Binding a MoaD/ThiS family protein with a nanobody

Burying a greasy surface is favorable, but stripping water from polar groups is costly unless they find new partners. This site on a MoaD/ThiS family protein from a Coxiellaceae bacterium poses both tasks, mixing leucines and prolines with polar and charged residues. All structures and binding effects here are computed, not measured.

Target: MGLIMEITFRFNLPLNQILKKDSYSLTLQPGSTLQNAIDKFINTLPDHLQTLFCQNDALIPSFLVYMVNQEKIHYPSEHQLKEHDLITVLSPMAGG

Starting nanobody: EVQLVESGGGLVQAGGSLRLSCVASGIGASLNVMAWYRQPPGNERDWVATITSRKIYYADSVKGRFTVSRDNAKNTLYLQMNSLEPEDTATYYCWDQMRMIWGQGTLVTVSS

A model of the two together, with the target as the first chain:
């Protein structure tokens, strides 16, 4: 365990086209959750792209799927991350 | 399954106007957060505009010249393009953000 941990987001089609990047690395405090990582990433985006990740007053449900390594995470706020975790962001149709 | 089909592209002289349409069809089709993107020849797909329930966002390069609107009863998104310039030449794509799907695109060519 270090004083910080590094994690990496990975974005596949079609999301990487929208974000114009295939991956994004960031550092977090040990004990941080998947939701903490998602929130930190969202804060780097211009307003029109933040709408990908945030519900607005229309109560649009979350449509993104998060995998940490090879495990699908249903509750990002309850999932504690580890050093070098890879977070894969998928569309809702990936399960088909 | 929902599909997006764009139409209204074509050849137009600089200074001219075009109106693009994007129709969402299929069972359960409805418009939520929608966007227009464009891909100039040989380049990456670039953001043009996004429409949400509360706000419409425009790229600086099109602000004042392009207007996004929609007709929810027809599940149709529109892009009114005025004062077209050769730099607007691109394939224009409709994007359904909630479903994360693209349309097939419609080509706009602006000649000088």
């Amino acid at each position: 365990m270090g004083l910080i941990m590094e994690i990496t987001f990975r974005f596949n089609l079609p999301l990487n086209q929208i974000l114009k990047k295939d991956s994004y690395s960031l550092t977090l405090q040990p004990g941080s959750t998947l939701q903490n990582a998602i929130d930190k990433f969202i804060n780097t985006l211009p307003d029109h792209l933040q709408t990908l990740f945030c519900q607005n007053d229309a109560l649009i449900p979350s449509f993104l799927v998060y995998m940490v390594n090879q495990e699908k995470i249903h509750y990002p706020s309850e999932h504690q991350l580890k050093e070098h975790d890879l977070i894969t962001v998928l569309s809702p149709m990936a399960g088909g | 399954e929902v599909q997006l089909v764009e139409s209204g592209g074509g050849l137009v002289q600089a200074g001219g106007s075009l109106r693009l349409s994007c129709v969402a069809s299929g069972i359960g089709a409805s418009l939520n957060v929608m966007a227009w993107y464009r891909q100039p020849p040989g380049n990456e797909r670039d953001w043009v505009a996004t429409i949400t329930s509360r706000k419409i966002y425009y790229a600086d390069s099109v602000k004042g010249r392009f207007t996004v609107s929609r007709d929810n009863a027809k599940n149709t998104l529109y892009l009114q393009m005025n004062s077209l310039e050769p730099e607007d030449t691109a394939t224009y794509y409709c994007w359904d953000q909630m479903r994360m799907i693209w349309g097939q695109g419609t080509l706009v060519t602006v000649s000088s």

Numbering is sequential along each chain. Swaps are always in the nanobody, whose binding loops are CDR1, CDR2 and CDR3, and target residues are marked as such. Each variant is built on and compared with the baseline, the best design so far.

Problem. What follows from Ser53 to His in CDR2 with Gln97 to Asp in CDR3?

Solution. Predicted affinity falls. His53 trades a hydrogen bond with target Asp57 for packing on target Ile60. Asp97 still bonds to target Thr51 but loses the bond to its backbone. Either loss could matter.

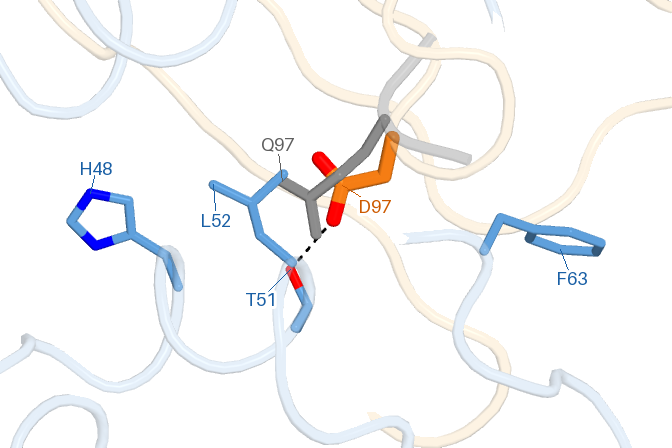
Gln97 to Asp near target Thr51 and Leu52, with the old side chain gray, the new orange and target residues blue. Only one of the repeated predictions is pictured each time, with dashes for its possible hydrogen bonds; only those that persist from model to model count as bonds in the text.

Problem. How does Thr52 to Gln in CDR2 fare with Met100 to Gln in CDR3?

Solution. The modelled interaction gets much weaker, and no reliable complex emerges. Thr52 only grazed the target, whereas Met100 lay against target Pro14, Leu15, Leu64 and Ser91. An amide probably suits that largely nonpolar patch poorly.

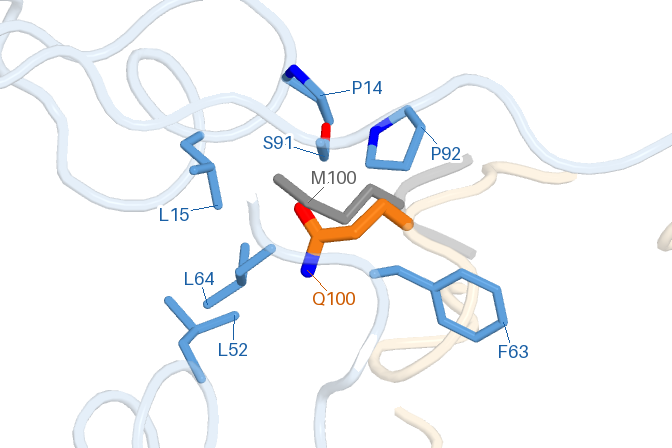
Met100 to Gln near target Pro14, Leu15 and Leu64.

Problem. What about Ser53 to Asp with Arg54 to His, both in CDR2?

Solution. The variant is inferior by the score. Ser53 bonded to target Asp57 and Arg54 packed against it, but neither replacement keeps a stable contact. A more negative loop may be unwelcome beside that carboxylate.

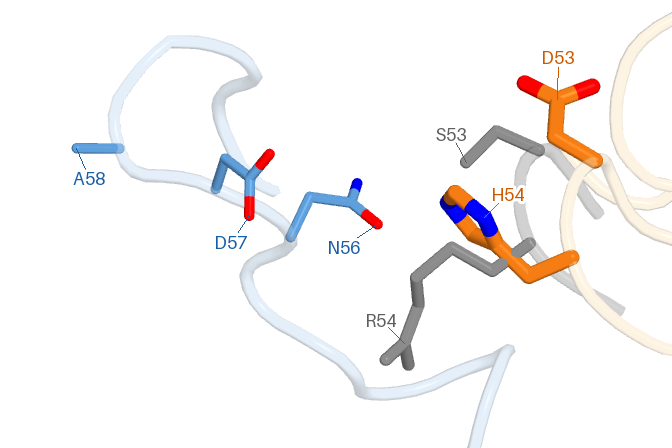
Ser53 to Asp and Arg54 to His near target Asp57.

Problem. What does Arg54 to Leu do alongside Gln97 to Asp?

Solution. Predicted affinity is lower. Leu54 gives up arginine's contact with target Asp57, and Asp97 again misses the target Thr51 backbone. Aspartate cannot donate a hydrogen bond as an amide can, which may contribute.

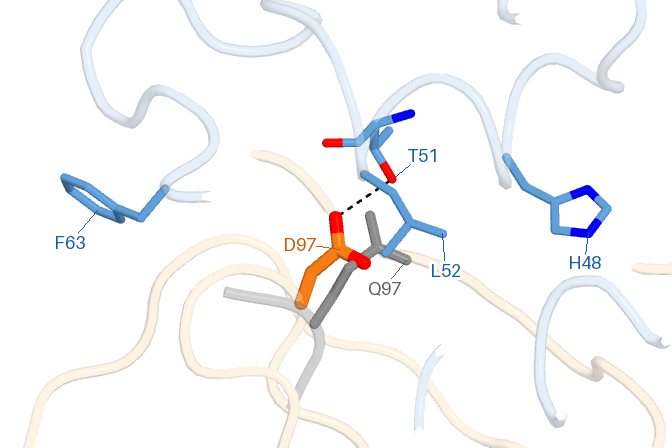
Gln97 to Asp near target His48, Thr51 and Leu52.

Problem. What comes of Thr52 to Ser with Met98 to Trp in CDR3?

Solution. The pair is predicted to be deleterious. Met98 touched target Ile60 and Phe63, while the larger, stiffer Trp98 reaches only Phe63. Ser52 makes no lasting contact. Target Asp57 gains a salt bridge from Arg54 but loses its bond to Ser53.

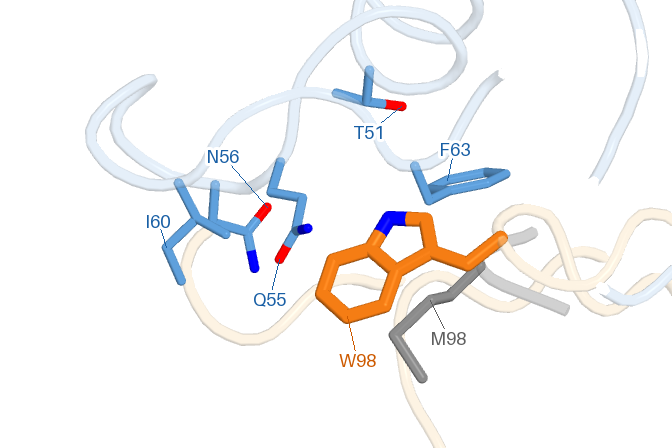
Met98 to Trp near target Ile60 and Phe63.

Problem. How does Arg54 to Gln fare with Trp95 to His in CDR3?

Solution. Predicted affinity falls sharply, and the binding mode becomes uncertain. Trp95 covered target Pro14 and Ile18, which a smaller, more polar ring may do poorly. Removing arginine from beside target Asp57 could add to the cost.

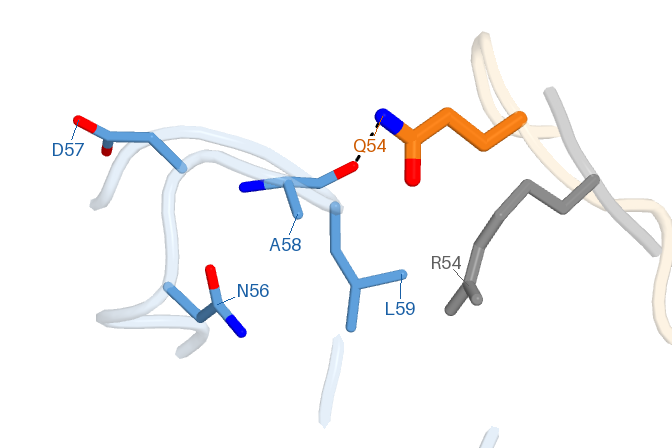
Arg54 to Gln near target Asn56 and Asp57.

Problem. What follows from Gln97 to Asn with Met100 to Trp?

Solution. Predicted affinity rises, and this becomes the baseline. Trp100 keeps methionine's partners and adds target Leu90 and Pro92, suggesting fuller coverage of the nonpolar patch. Asn97 retains the bond to the target Thr51 backbone. Asn32 and Thr52 also gain bonds to target Asn56 and Asp57, respectively, so the credit cannot be assigned.

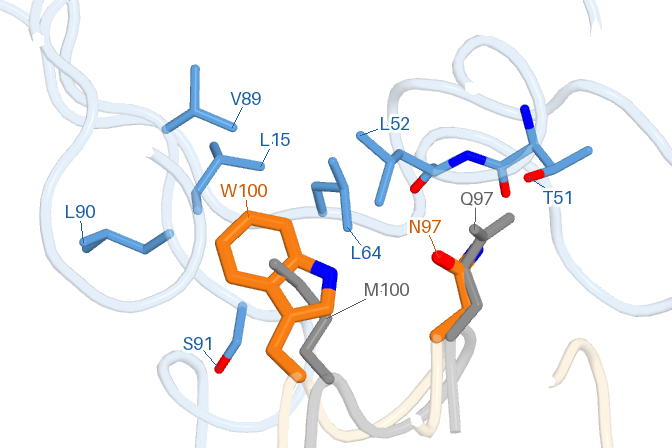
Gln97 to Asn and Met100 to Trp near target Leu15, Thr51 and Leu90.

Problem. What about Asn97 to His with Trp100 to Met?

Solution. The modelled interaction gets weaker. Met100 gives up target Leu90 and Pro92, consistent with a benefit from the larger ring. However, His97 also moves the backbone bond from target Thr51 to Leu52, and Asn32 loses its bond.

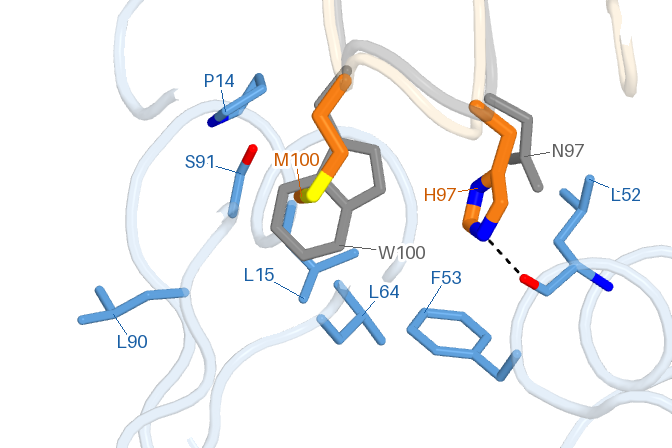
Asn97 to His and Trp100 to Met near target Leu15, Leu52 and Leu90.

Problem. How does Asn97 to Arg fare with Trp100 to Phe?

Solution. Predicted affinity is far lower, with no dependable placement on the target. Arginine may crowd the space by target Leu52, and phenylalanine may cover less than tryptophan, but no contacts are available to check either idea.

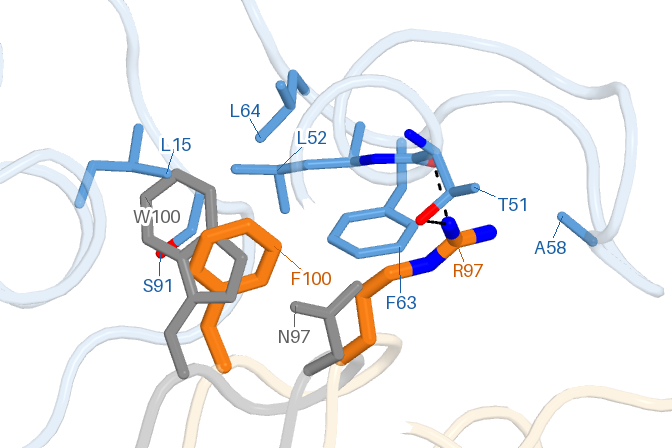
Asn97 to Arg and Trp100 to Phe near target Leu52 and Leu64.

Problem. What comes of Asn32 to His in CDR1 with Asn97 to Leu?

Solution. The variant is far inferior by the score and cannot be placed confidently. Asn32 bonded to target Asn56, and Asn97 to the target Thr51 backbone. Leucine resembles asparagine in size but lacks its polar end, a plausible liability.

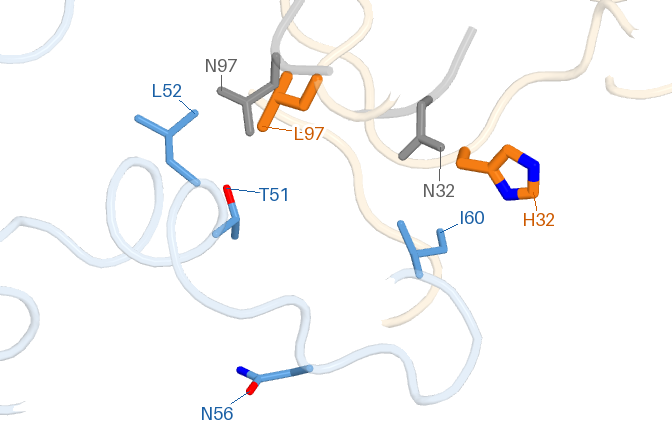
Asn32 to His and Asn97 to Leu near target Thr51 and Asn56.

Problem. What does Asn97 to Met do alongside Arg99 to Leu in CDR3?

Solution. The modelled interaction gets much weaker. Met97 touches target Leu52 without a hydrogen bond, and Leu99 only brushes target Met93. The nanobody shifts, separating Trp95 from target Pro14 and breaking bonds to target Gln17 and Asn56. The lost amide may have helped position it.

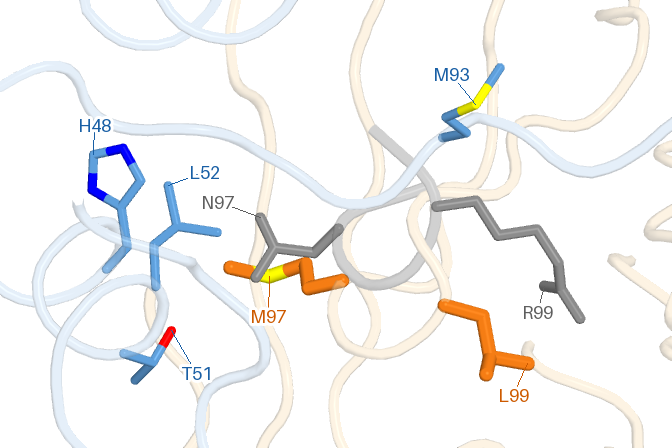
Asn97 to Met and Arg99 to Leu near target Leu52 and Met93.

Problem. What follows from Ser53 to Thr with Arg54 to Trp?

Solution. The pair is predicted to be neutral, and the baseline stays. Both positions lose hydrogen bonds to target Asp57, as does Thr52, while Glu44 gains packing on target Lys20. The contacts do not readily explain this tolerance.

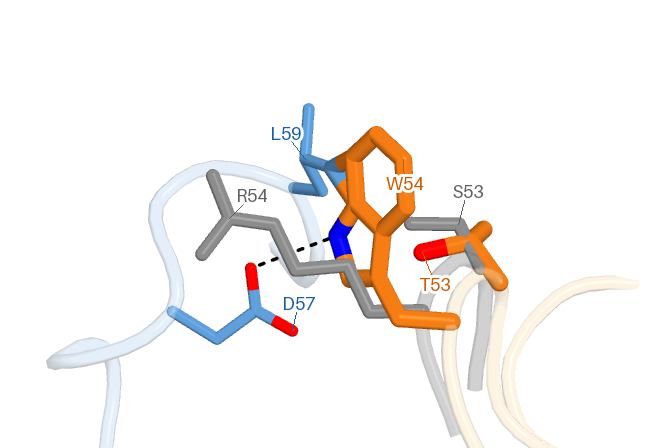
Ser53 to Thr and Arg54 to Trp near target Asp57 and Leu59.

Problem. What about Ile56 to Leu in CDR2 with Arg99 to Val?

Solution. Predicted affinity is higher, and both swaps join the baseline. Neither old residue made a stable contact, and of the new ones only Val99 grazes target Ser91. The benefit may be indirect: Ser53 now bonds to target Asn56 and Tyr57 packs on target Thr51, although Asn32 loses its bond and Trp100 leaves target Pro92.

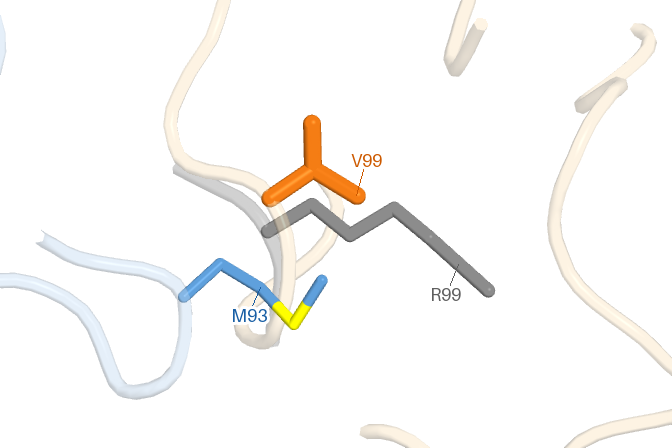
Arg99 to Val near target Met93.

Problem. How does Arg54 to Asn fare with Asn97 to Gly?

Solution. The pair is predicted to be strongly deleterious. Glycine has no side chain to bond with the backbone of target Thr51 and Leu52. Asn54 lets go of target Asp57, as does Thr52, so two regions appear to loosen together.

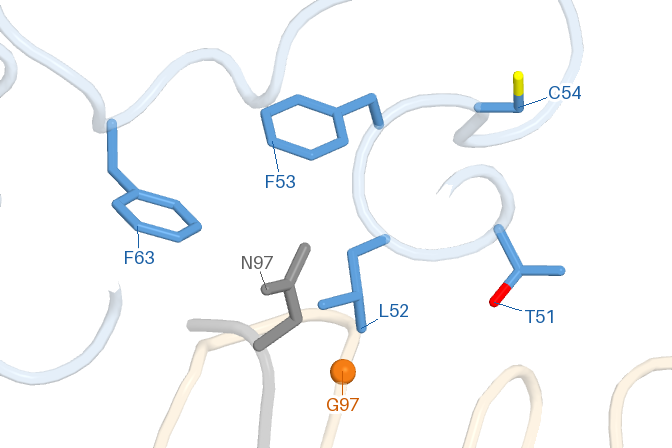
Asn97 to Gly near target Thr51 and Leu52.

Problem. What comes of Val33 to Thr in CDR1 with Ser53 to Gln?

Solution. Predicted affinity is about unchanged, so neither swap is kept. Thr33 gains a bond to the target Thr51 backbone as Asn97 loses one. Gln53 exchanges bonds with target Asn56 for packing there and a backbone bond to target Asp57. These trades may cancel.

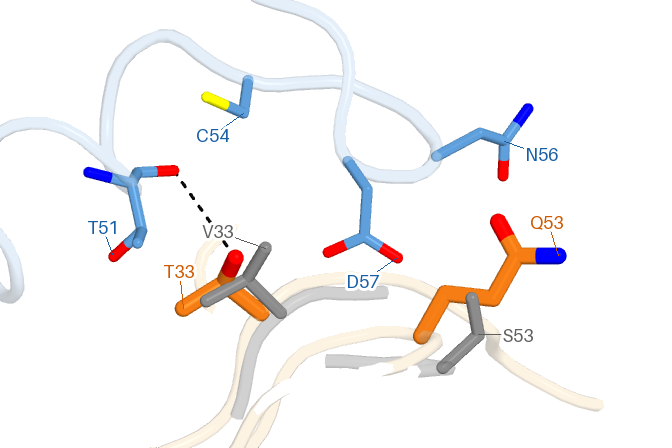
Val33 to Thr and Ser53 to Gln near target Thr51, Asn56 and Asp57.

Problem. What does Val33 to Tyr do alongside Lys55 to Pro in CDR2?

Solution. Predicted affinity falls steeply. Tyr33 leaves target Thr51 for Cys54 and bonds to target Asn56 and Asp57, but Ser53 loses its bonds and Arg54 its packing. Pro55, like lysine, scarcely contacts the target. Tyrosine's bulk or proline's rigidity may disturb CDR2.

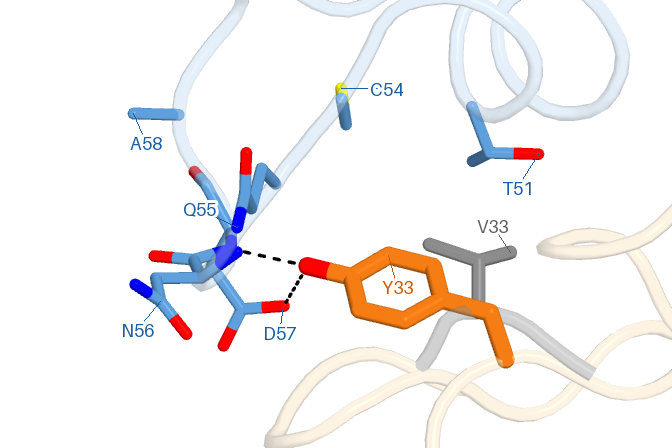
Val33 to Tyr near target Cys54, Asn56 and Asp57.

Problem. What follows from Leu31 to Asn in CDR1 with Ser53 to Lys?

Solution. The variant is superior by the score and becomes the baseline. Asn31 drops leucine's faint contact with target Asn56, and Lys53 packs there instead of hydrogen bonding. Thr52 gains packing on target Thr51, whose backbone bond to Asn97 disappears. The contacts explain little, though positive charge near target Asp57 may help.

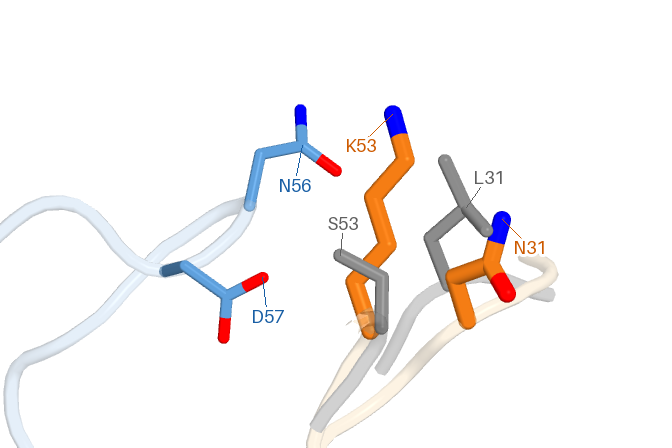
Leu31 to Asn and Ser53 to Lys near target Asn56 and Asp57.

Problem. What about Arg54 to Gln with Asn97 to Arg?

Solution. Predicted affinity is much lower. Gln54 forfeits the salt bridge arginine now makes with target Asp57. Arg97 reaches target Phe63 and the backbone of target Thr51 and Cys54, yet Thr52, Lys53 and Val99 lose contacts, so its length may disrupt the surrounding fit.

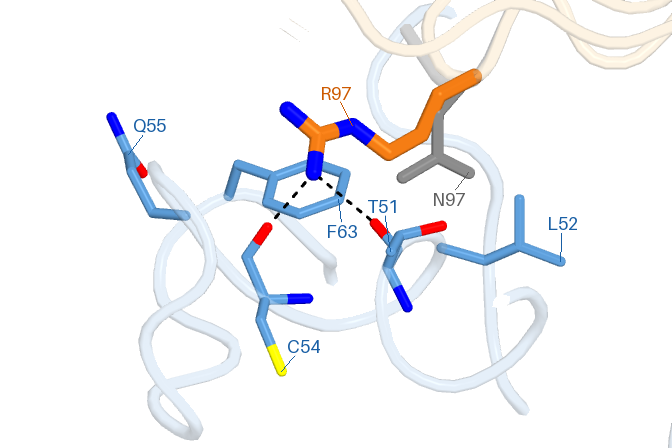
Asn97 to Arg near target Thr51, Cys54 and Phe63.

The best design carries Asn31, Lys53, Leu56, Asn97, Val99 and Trp100. It is far superior to the start by the score, with a confidently predicted interface.

Final nanobody: EVQLVESGGGLVQAGGSLRLSCVASGIGASNNVMAWYRQPPGNERDWVATITKRKLYYADSVKGRFTVSRDNAKNTLYLQMNSLEPEDTATYYCWDNMVWIWGQGTLVTVSS

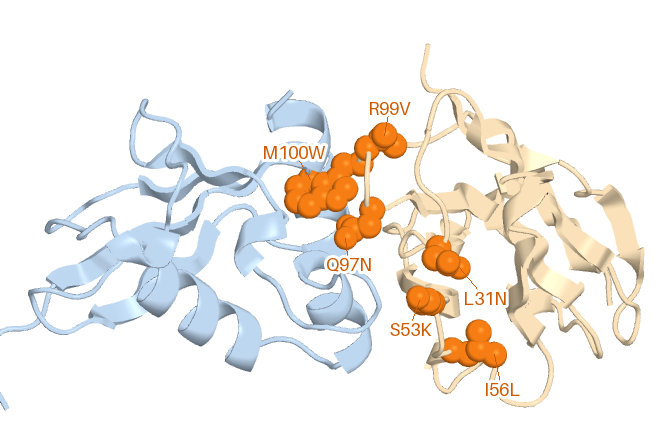
The final complex, with the target pale blue, the nanobody pale orange and changed side chains as orange spheres.

Since swaps came in pairs, individual preferences remain inferences. The predictions favor large hydrophobic side chains in CDR3: Trp100 against target Pro14, Leu15, Leu64 and Leu90, Trp95 over target Pro14 and Ile18, and flexible Met98 by target Phe63 and Met93. Position 97 appears to need a compact amide that bonds to the target backbone around Thr51 and Leu52.

Near target Asn56 and Asp57, they favor Thr52, Lys53 and Arg54, although some alternatives at 53 and 54 are tolerated. The untested framework also contributes, with Glu44 and Asp46 pairing with target Lys20, Tyr37 and Trp102 covering target Ile18, and Trp47 meeting target His48.

The predictions argue against polar replacements at 95 or 100, acid at 53, bulk at 33, and charged, nonpolar or absent side chains at 97. New hydrogen bonds appear to offer little when they cost neighboring contacts.